Designing a minibinder for an ABM domain-containing protein

The target is an ABM domain-containing protein from Caulobacteraceae, and the sequence used may be just one domain of it.

Target sequence: MTRLRTPQAIEITRFNLAGGLTITDFVRANADVDAWLLCQPGFVSRRISQDLDGAVIDMLIWSSAAQGKAAASRLMSELAHSPVHAAIDQQTVSWTVAPVIHSLPAKTAPSPRRDESHGGAERRG

Starting binder, 76 residues: VDFDEAEKALEKNSGGLFLWFKTIAKGLDADFFSDELLNKNAKEIHKILKKRDPDSKYTVEDIKKVLKRVVKRANQ

Co-folded model of the target and the binder:
């Protein structure tokens, strides 16, 4: 029985920026990371924000927790020269990858036309 | 090799790579850290270490042993 689907996963990294850097500096330091992420199996989306005390919240959505964990394990060797590493005060990092247990999307997609599932009957001989 | 001293040296001189490694090791099963991956990580750390501290005597193999100890500790 294969009707169950692997849940998506959230990867959240929270940290302070290295001294003297701004959120704009951090985003710039991520140009190579963004390009790398777009090539990773299971990558869905990334959102970076900053809270009021200046901490960065970097949230990724993955098609599965295993894919997010695998990407994290490869990042250091594949992006060793990225400026992103020096932009982060690594002593302040918290990191987690967790499966999505509940999802409630708003109405974000228009209703599809009925014709996508109305394909003509095909008889097999 | 004094691995506590080696670990402190890597914390200071790896450009953040070793600290990131420690962070993900706390959250990943040891199965994610193949010998090949540990070797690749140790080589990258070594490059940065030698750039920042050219007199360092730590080898790639020394660094790999530090990484293995971190993974073992995180999975205890």
């Amino acid at each position: 029985m294969t009707r169950l689907r692997t849940p998506q996963a959230i990867e959240i990294t929270r940290f302070n920026l290295a001294g003297g850097l701004t959120i704009t500096d951090f985003v710039r330091a991520n140009a190579d990371v963004d390009a790398w992420l777009l090539c990773q199996p299971g990558f869905v989306s990334r959102r970076i924000s900053q809270d009021l005390d200046g901490a960065v919240i970097d949230m990724l959505i993955w098609s599965s927790a295993a894919q997010g964990k695998a990407a994290a394990s490869r990042l250091m060797s594949e992006l060793a020269h990225s400026p992103v590493h020096a932009a982060i005060d690594q002593q302040t990092v918290s990191w987690t990858v967790a499966p999505v247990i509940h999802s409630l999307p708003a109405k974000t997609a228009p209703s599809p036309r009925r014709d996508e599932s109305h394909g003509g009957a095909e008889r097999r001989g | 090799v004094d691995f506590d001293e080696a670990e402190k040296a890597l914390e200071k001189n790896s450009g953040g790579l070793f600290l990131w490694f420690k962070t993900i090791a706390k959250g990943l099963d040891a199965d994610f850290f193949s010998d090949e991956l540990l070797n690749k990580n140790a080589k990258e750390i070594h490059k940065i270490l030698k750039k920042r501290d050219p007199d360092s005597k730590y080898t790639v193999e020394d660094i790999k042993k530090v990484l293995k100890r971190v993974v073992k500790r995180a999975n205890q």

The site on the target spans a helical stretch from A66 to S77, loop residues A80, H81 and V93, helical H85, A86 and Q90, and strand residues T13 and W95. All structures and effects on binding here are a prediction model's best guesses, not measurements. Each variant is made from the current lead, initially the starting binder, and compared with it. Swaps always name binder residues.

1. Binder W20 (helix 2) rests on target W95, while N41 and I48 (helix 3) meet target M76 and graze A80, respectively. How do W20F, N41Q and I48L affect predicted binding? Unfavourably: it suffers. F20 shifts to target L75, M76 and H85, Q41 adds S77, and L48 loses touch. Leaving W95 may be costly, though no swap is isolated.

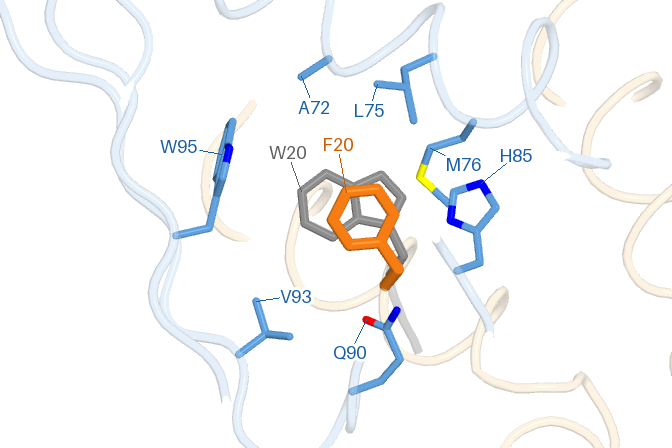
W20F near target M76, H85 and W95, with the old side chain gray, the new one orange and target residues blue. The close-ups each come from a single predicted structure, whose polar contacts are dashed; a bond that most other predictions lack is treated as absent in the text.

2. In binder helix 2, L17 touches target M76, A80 and H85, and I24 touches W95; L37 (helix 3) meets target S73. What do L17R, I24L and L37Y do to predicted binding strength? It falls sharply. R17 hydrogen-bonds to the backbone of target A80 but leaves M76, L24 adds M76, and Y37 stays on S73. A charge beside this largely nonpolar patch may be unwelcome.

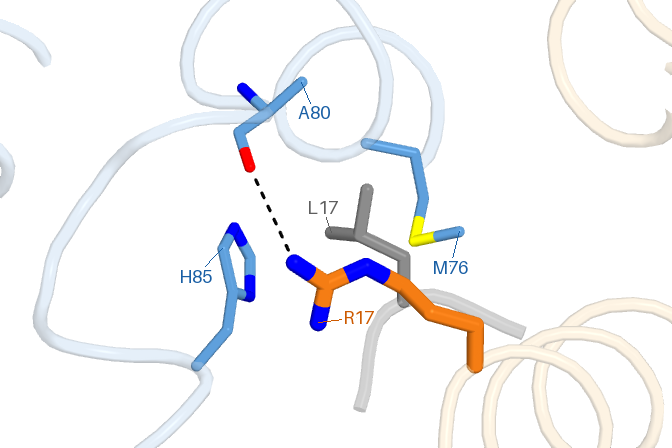
L17R beside target M76, A80 and H85.

3. Binder L19 (helix 2) lies against target Q90 and Q91, and loop residue F32 against target K69 and A70. Are L19S and F32Y a gain or a loss? A predicted gain, and this becomes the current lead. S19 keeps only Q90, while Y32 keeps the old ring's partners. Serine may suit the polar glutamine better, but the contacts offer no clear explanation.

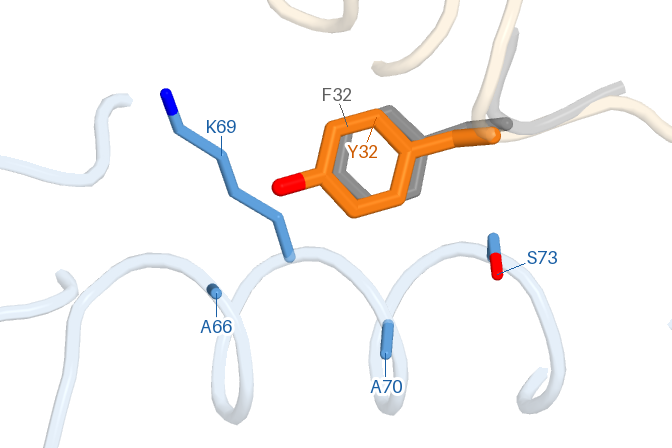
F32Y beside target K69, A70 and S73.

4. Binder L37 touches target S73, N41 meets M76 and hydrogen-bonds to the S77 backbone, and I63 (helix 4) has no lasting target contact. Would L37A, N41Q and I63V bind weaker or stronger? Stronger, the model predicts, and all are carried forward. A37 recedes, Q41 hydrogen-bonds to the side chain and backbone of target S73, and V63 stays clear. Binder Y32 gains a backbone hydrogen bond to S73 too. Alanine may make room for glutamine, which lacks these bonds alongside L37 in variant 1.

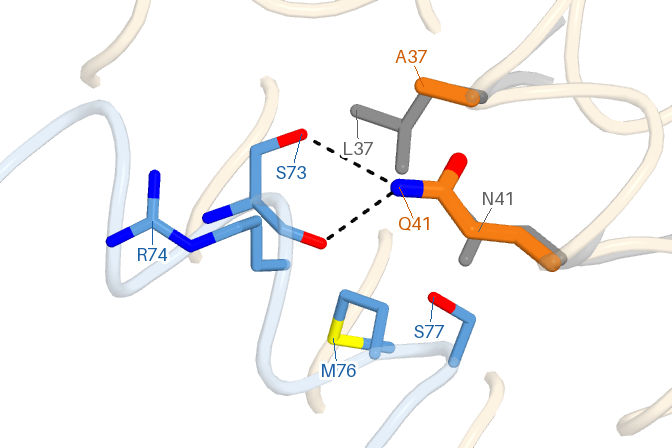
N41Q and L37A near target S73, M76 and S77.

5. In binder helix 2, F21 contacts target M76, and I24 contacts A72, M76 and W95; K47 (helix 3) brushes target H81. What is the effect of F21E, I24T and K47S? Strongly unfavourable for predicted binding. E21 stays on M76 and S47 near H81, but T24 keeps only W95, and binder Q41 loses a hydrogen bond to target S73. Polar groups probably cover this greasy surface poorly.

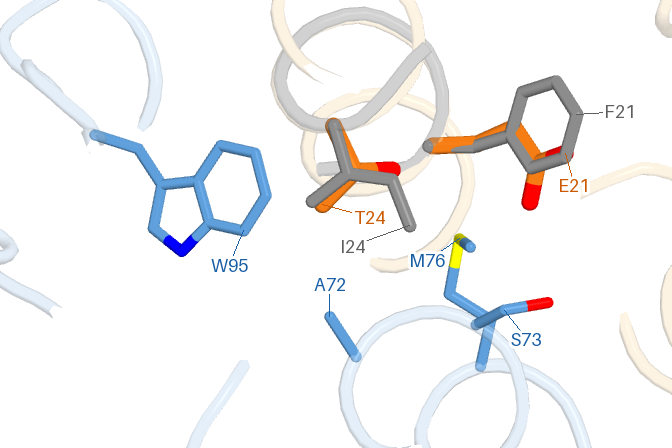
I24T and F21E near target A72, M76 and W95.

6. Binder F21 sits on target M76, and Q41 hydrogen-bonds to target S73. How do F21Y and Q41K change binding strength? It is expected to drop greatly. Y21 keeps M76, but K41 only skims target S73, M76 and S77, and binder Y32 also loses its bond to S73. Lysine, unable to accept hydrogen bonds, is probably a poor substitute for the amide.

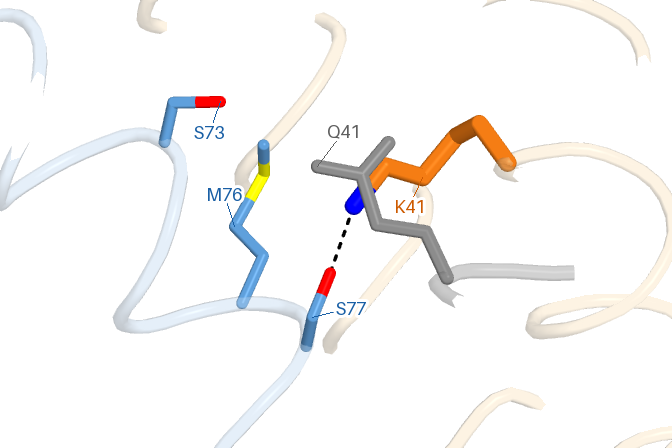
Q41K beside target S73, M76 and S77.

7. Binder W20 now spans target T13, M76, V93 and W95, I24 meets A72, M76 and W95, and A37 grazes S73. Are W20F, I24L and A37L a gain or a loss? A large predicted loss. F20 again moves to target L75, M76 and H85, L24 keeps its partners, and L37 reaches M76 as binder Q41 loses a bond to S73. Both abandoning the strands and crowding Q41 could contribute.

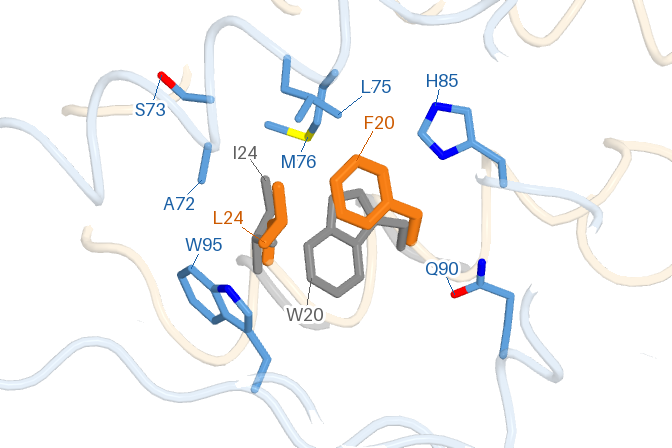
W20F and I24L near target M76, H85 and W95.

8. Binder I48 leans on target H81. Would I48A alone bind weaker or stronger? Much weaker, in the model. A48 has no lasting target contact, and binder L17 slips off target M76. A methyl group is probably too short to reach the histidine.

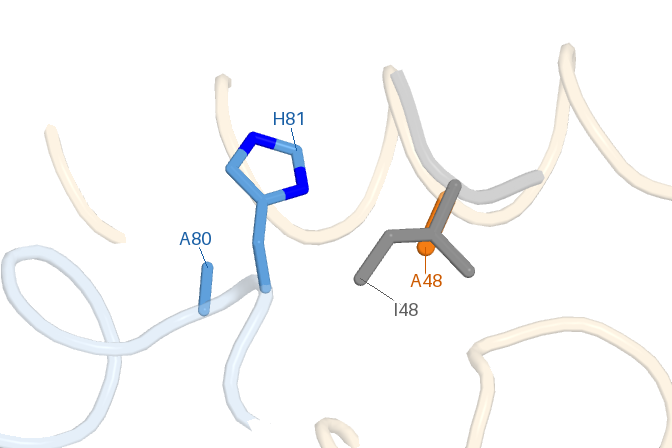
I48A beside target A80 and H81.

9. Binder Y32 lies against target K69 and A70, its backbone bonded to S73. How does Y32V affect predicted binding? Very unfavourably. V32 keeps K69 and the backbone bond but loses A70. This suggests that the broad side chain matters, and that the bond alone is not enough.

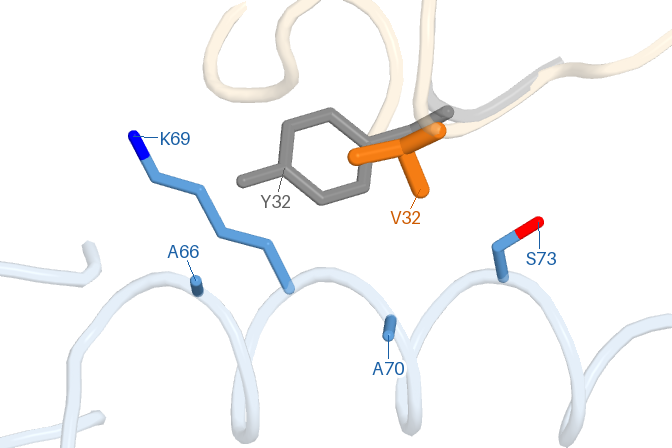
Y32V beside target K69, A70 and S73.

10. Binder F21 touches target M76, and loop residue L28 touches K69 and W95. What is the impact of F21M and L28F? Computed binding strength decreases steeply. M21 keeps M76, but F28 leaves W95, and binder W20 loses target T13 and V93. Either swap might unsettle helix 2 against the strands.

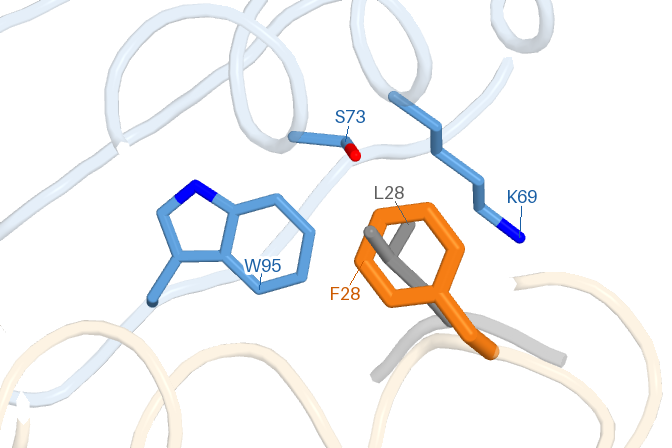
L28F near target K69, S73 and W95.

11. Binder S19 meets target Q90, L28 meets K69 and W95, and K47 brushes H81. Are S19T, L28Y and K47N a gain or a loss? A heavy loss is predicted. T19 keeps Q90, and N47 loses touch. Y28 adds a hydrogen bond to the backbone of target K69, but binder Y32 loses K69, A70 and S73, perhaps displaced by the new ring.

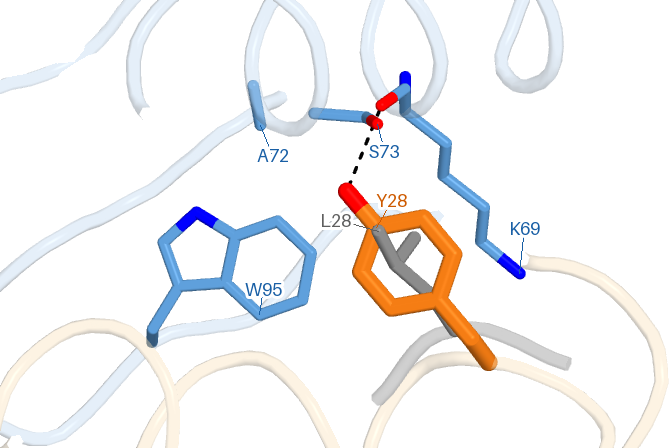
L28Y near target K69, S73 and W95.

12. Binder I24 contacts target A72, M76 and W95, Y32 contacts K69, A70 and S73, and loop residue F33 grazes S73. Would I24W, Y32V and F33M bind weaker or stronger? Far weaker, most likely: the model cannot place this binder reliably, so its contacts are unknown. Y32V is already costly alone, and tryptophan may be too bulky at 24.

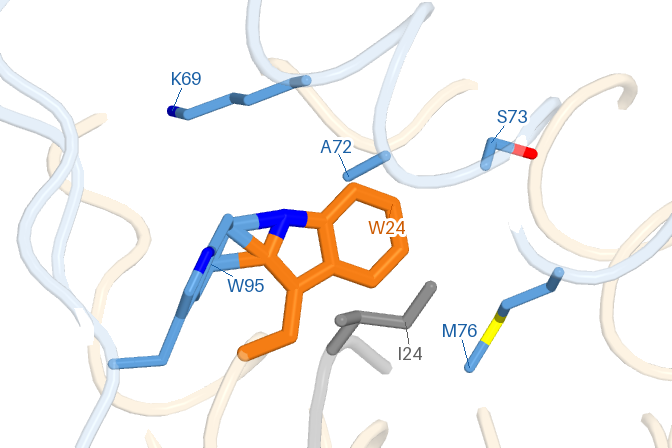
I24W near target A72, M76 and W95.

13. Binder T23 (helix 2) lightly touches target V93 and W95. What is the effect of T23I? Neutral: predicted binding is about the same, and T23 stays. I23 sits more firmly on both residues, yet extra nonpolar contact here seems to add little.

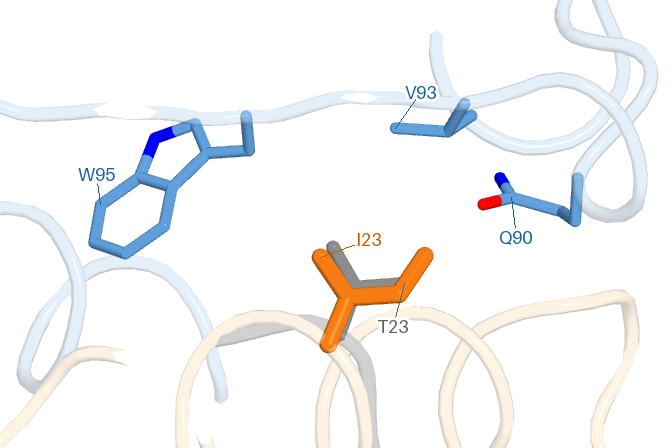
T23I beside target V93 and W95.

14. Binder I24 rests on target A72, M76 and W95, and Y32 on K69 and A70. What do I24L and Y32E do to binding strength? The model has it falling sharply. L24 keeps its partners, while E32 forms a salt bridge with target K69 but loses A70 and the bond to S73. The charge pair probably cannot replace the ring, though leucine may share the cost.

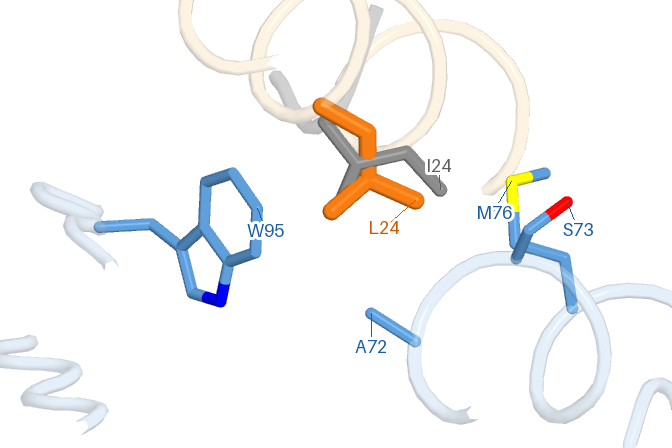
I24L near target A72, M76 and W95.

15. Binder L17 touches target M76, A80 and H85. Is L17A a gain or a loss? A predicted gain, making this the current lead. A17 keeps only H85, but binder loop residue G15 forms a backbone-to-backbone hydrogen bond with target A86, W20 reaches H85, and T23 settles on W95. The smaller side chain probably lets this end of helix 2 sit closer.

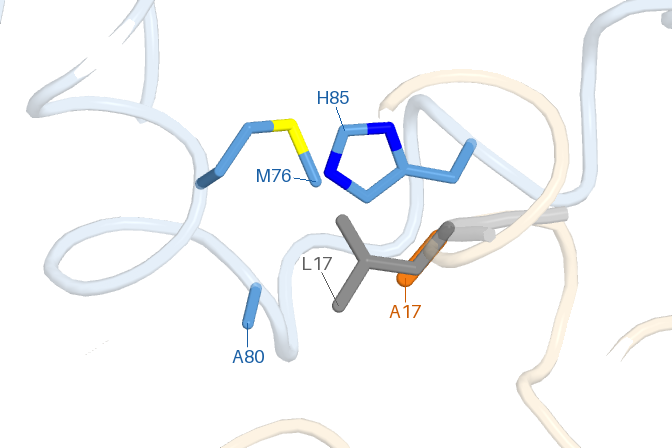
L17A beside target M76, A80 and H85.

16. Binder A17 touches target H85, and Y32 touches K69, A70 and S73. Would A17D and Y32F bind weaker or stronger? Much weaker, the model suggests, and it finds no dependable placement. Earlier designs dock with F32, so the charge at 17 is the likelier cause, though the missing hydroxyl may matter.

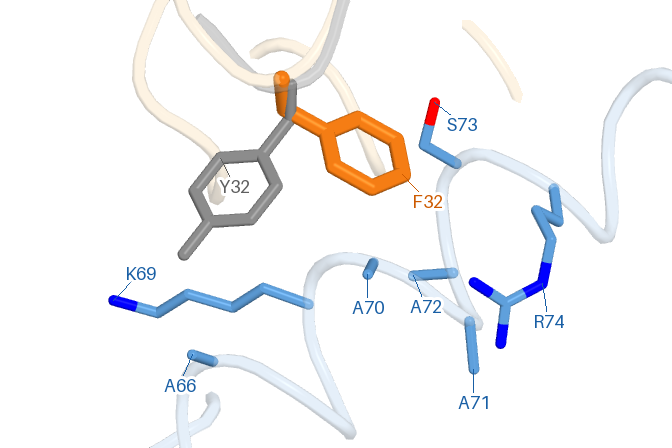
Y32F, with the variant laid onto the earlier design's pose, near target K69, A70 and S73.

17. Binder G15 bonds to the backbone of target A86, and L28 meets K69 and W95. How do G15A and L28Y affect predicted binding? It suffers badly. A15 keeps its bond, and Y28 hydrogen-bonds to the target backbone at K69 and S73. Binder Y32 again loses K69 and A70, suggesting that the tyrosines compete for space.

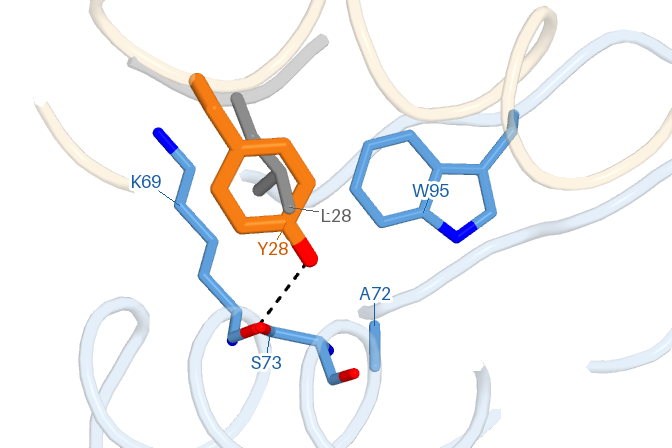
L28Y beside target K69, A72, S73 and W95.

18. Binder Y32 covers target K69 and A70, while E44 (helix 3) touches S77 and hydrogen-bonds to H81. What is the impact of Y32Q and E44T? Predicted binding strength decreases greatly. Q32 only skims target A66, K69 and A70, T44 trades H81 for A80, and binder G15 loses its bond to A86. Both ends of the interface probably loosen.

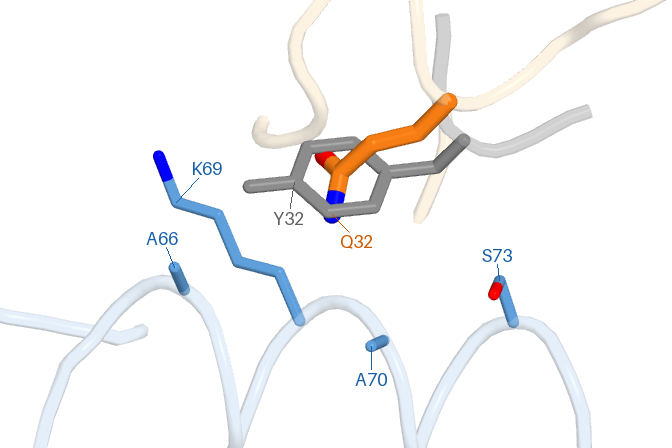
Y32Q near target A66, K69 and A70.

The best design is variant 15, carrying L17A, L19S, F32Y, L37A, N41Q and I63V. Its modelled interface is confident, and it is predicted to bind far better than the starting binder.

Final sequence: VDFDEAEKALEKNSGGAFSWFKTIAKGLDADYFSDEALNKQAKEIHKILKKRDPDSKYTVEDVKKVLKRVVKRANQ

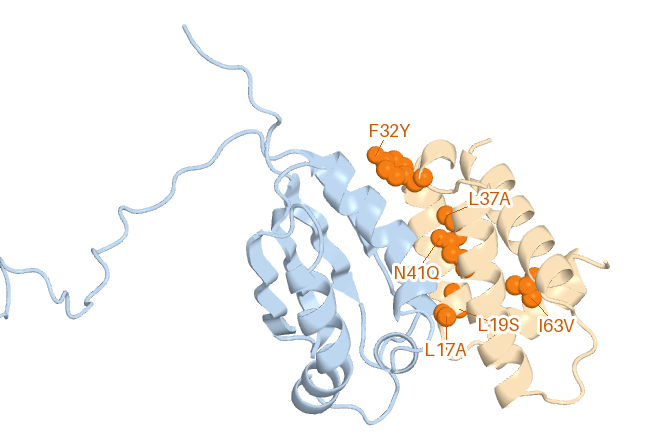
The final complex, with the target pale blue, the binder pale orange and side chains that differ from the start as orange spheres.

What does this target want from a binder? The predictions favour a nonpolar core of binder W20, F21, I24 and L28 over target M76 and W95, with tryptophan reaching the strands. They favour tyrosine at 32 against target K69 and A70, glutamine at 41 bonding to S73, and I48 and E44 against H81. Small residues suit binder positions 17, 19 and 37, with A17 apparently letting G15 reach target A86, while position 23 accepts threonine or isoleucine.

The predictions argue against shrinking binder Y32 or I48, each costly on its own. Charges at 17, polar residues at 21 and 24, and aromatic rings at 28 also look best avoided, though these appear only alongside other swaps. A new hydrogen bond or salt bridge is no sure improvement when it costs existing nonpolar contact.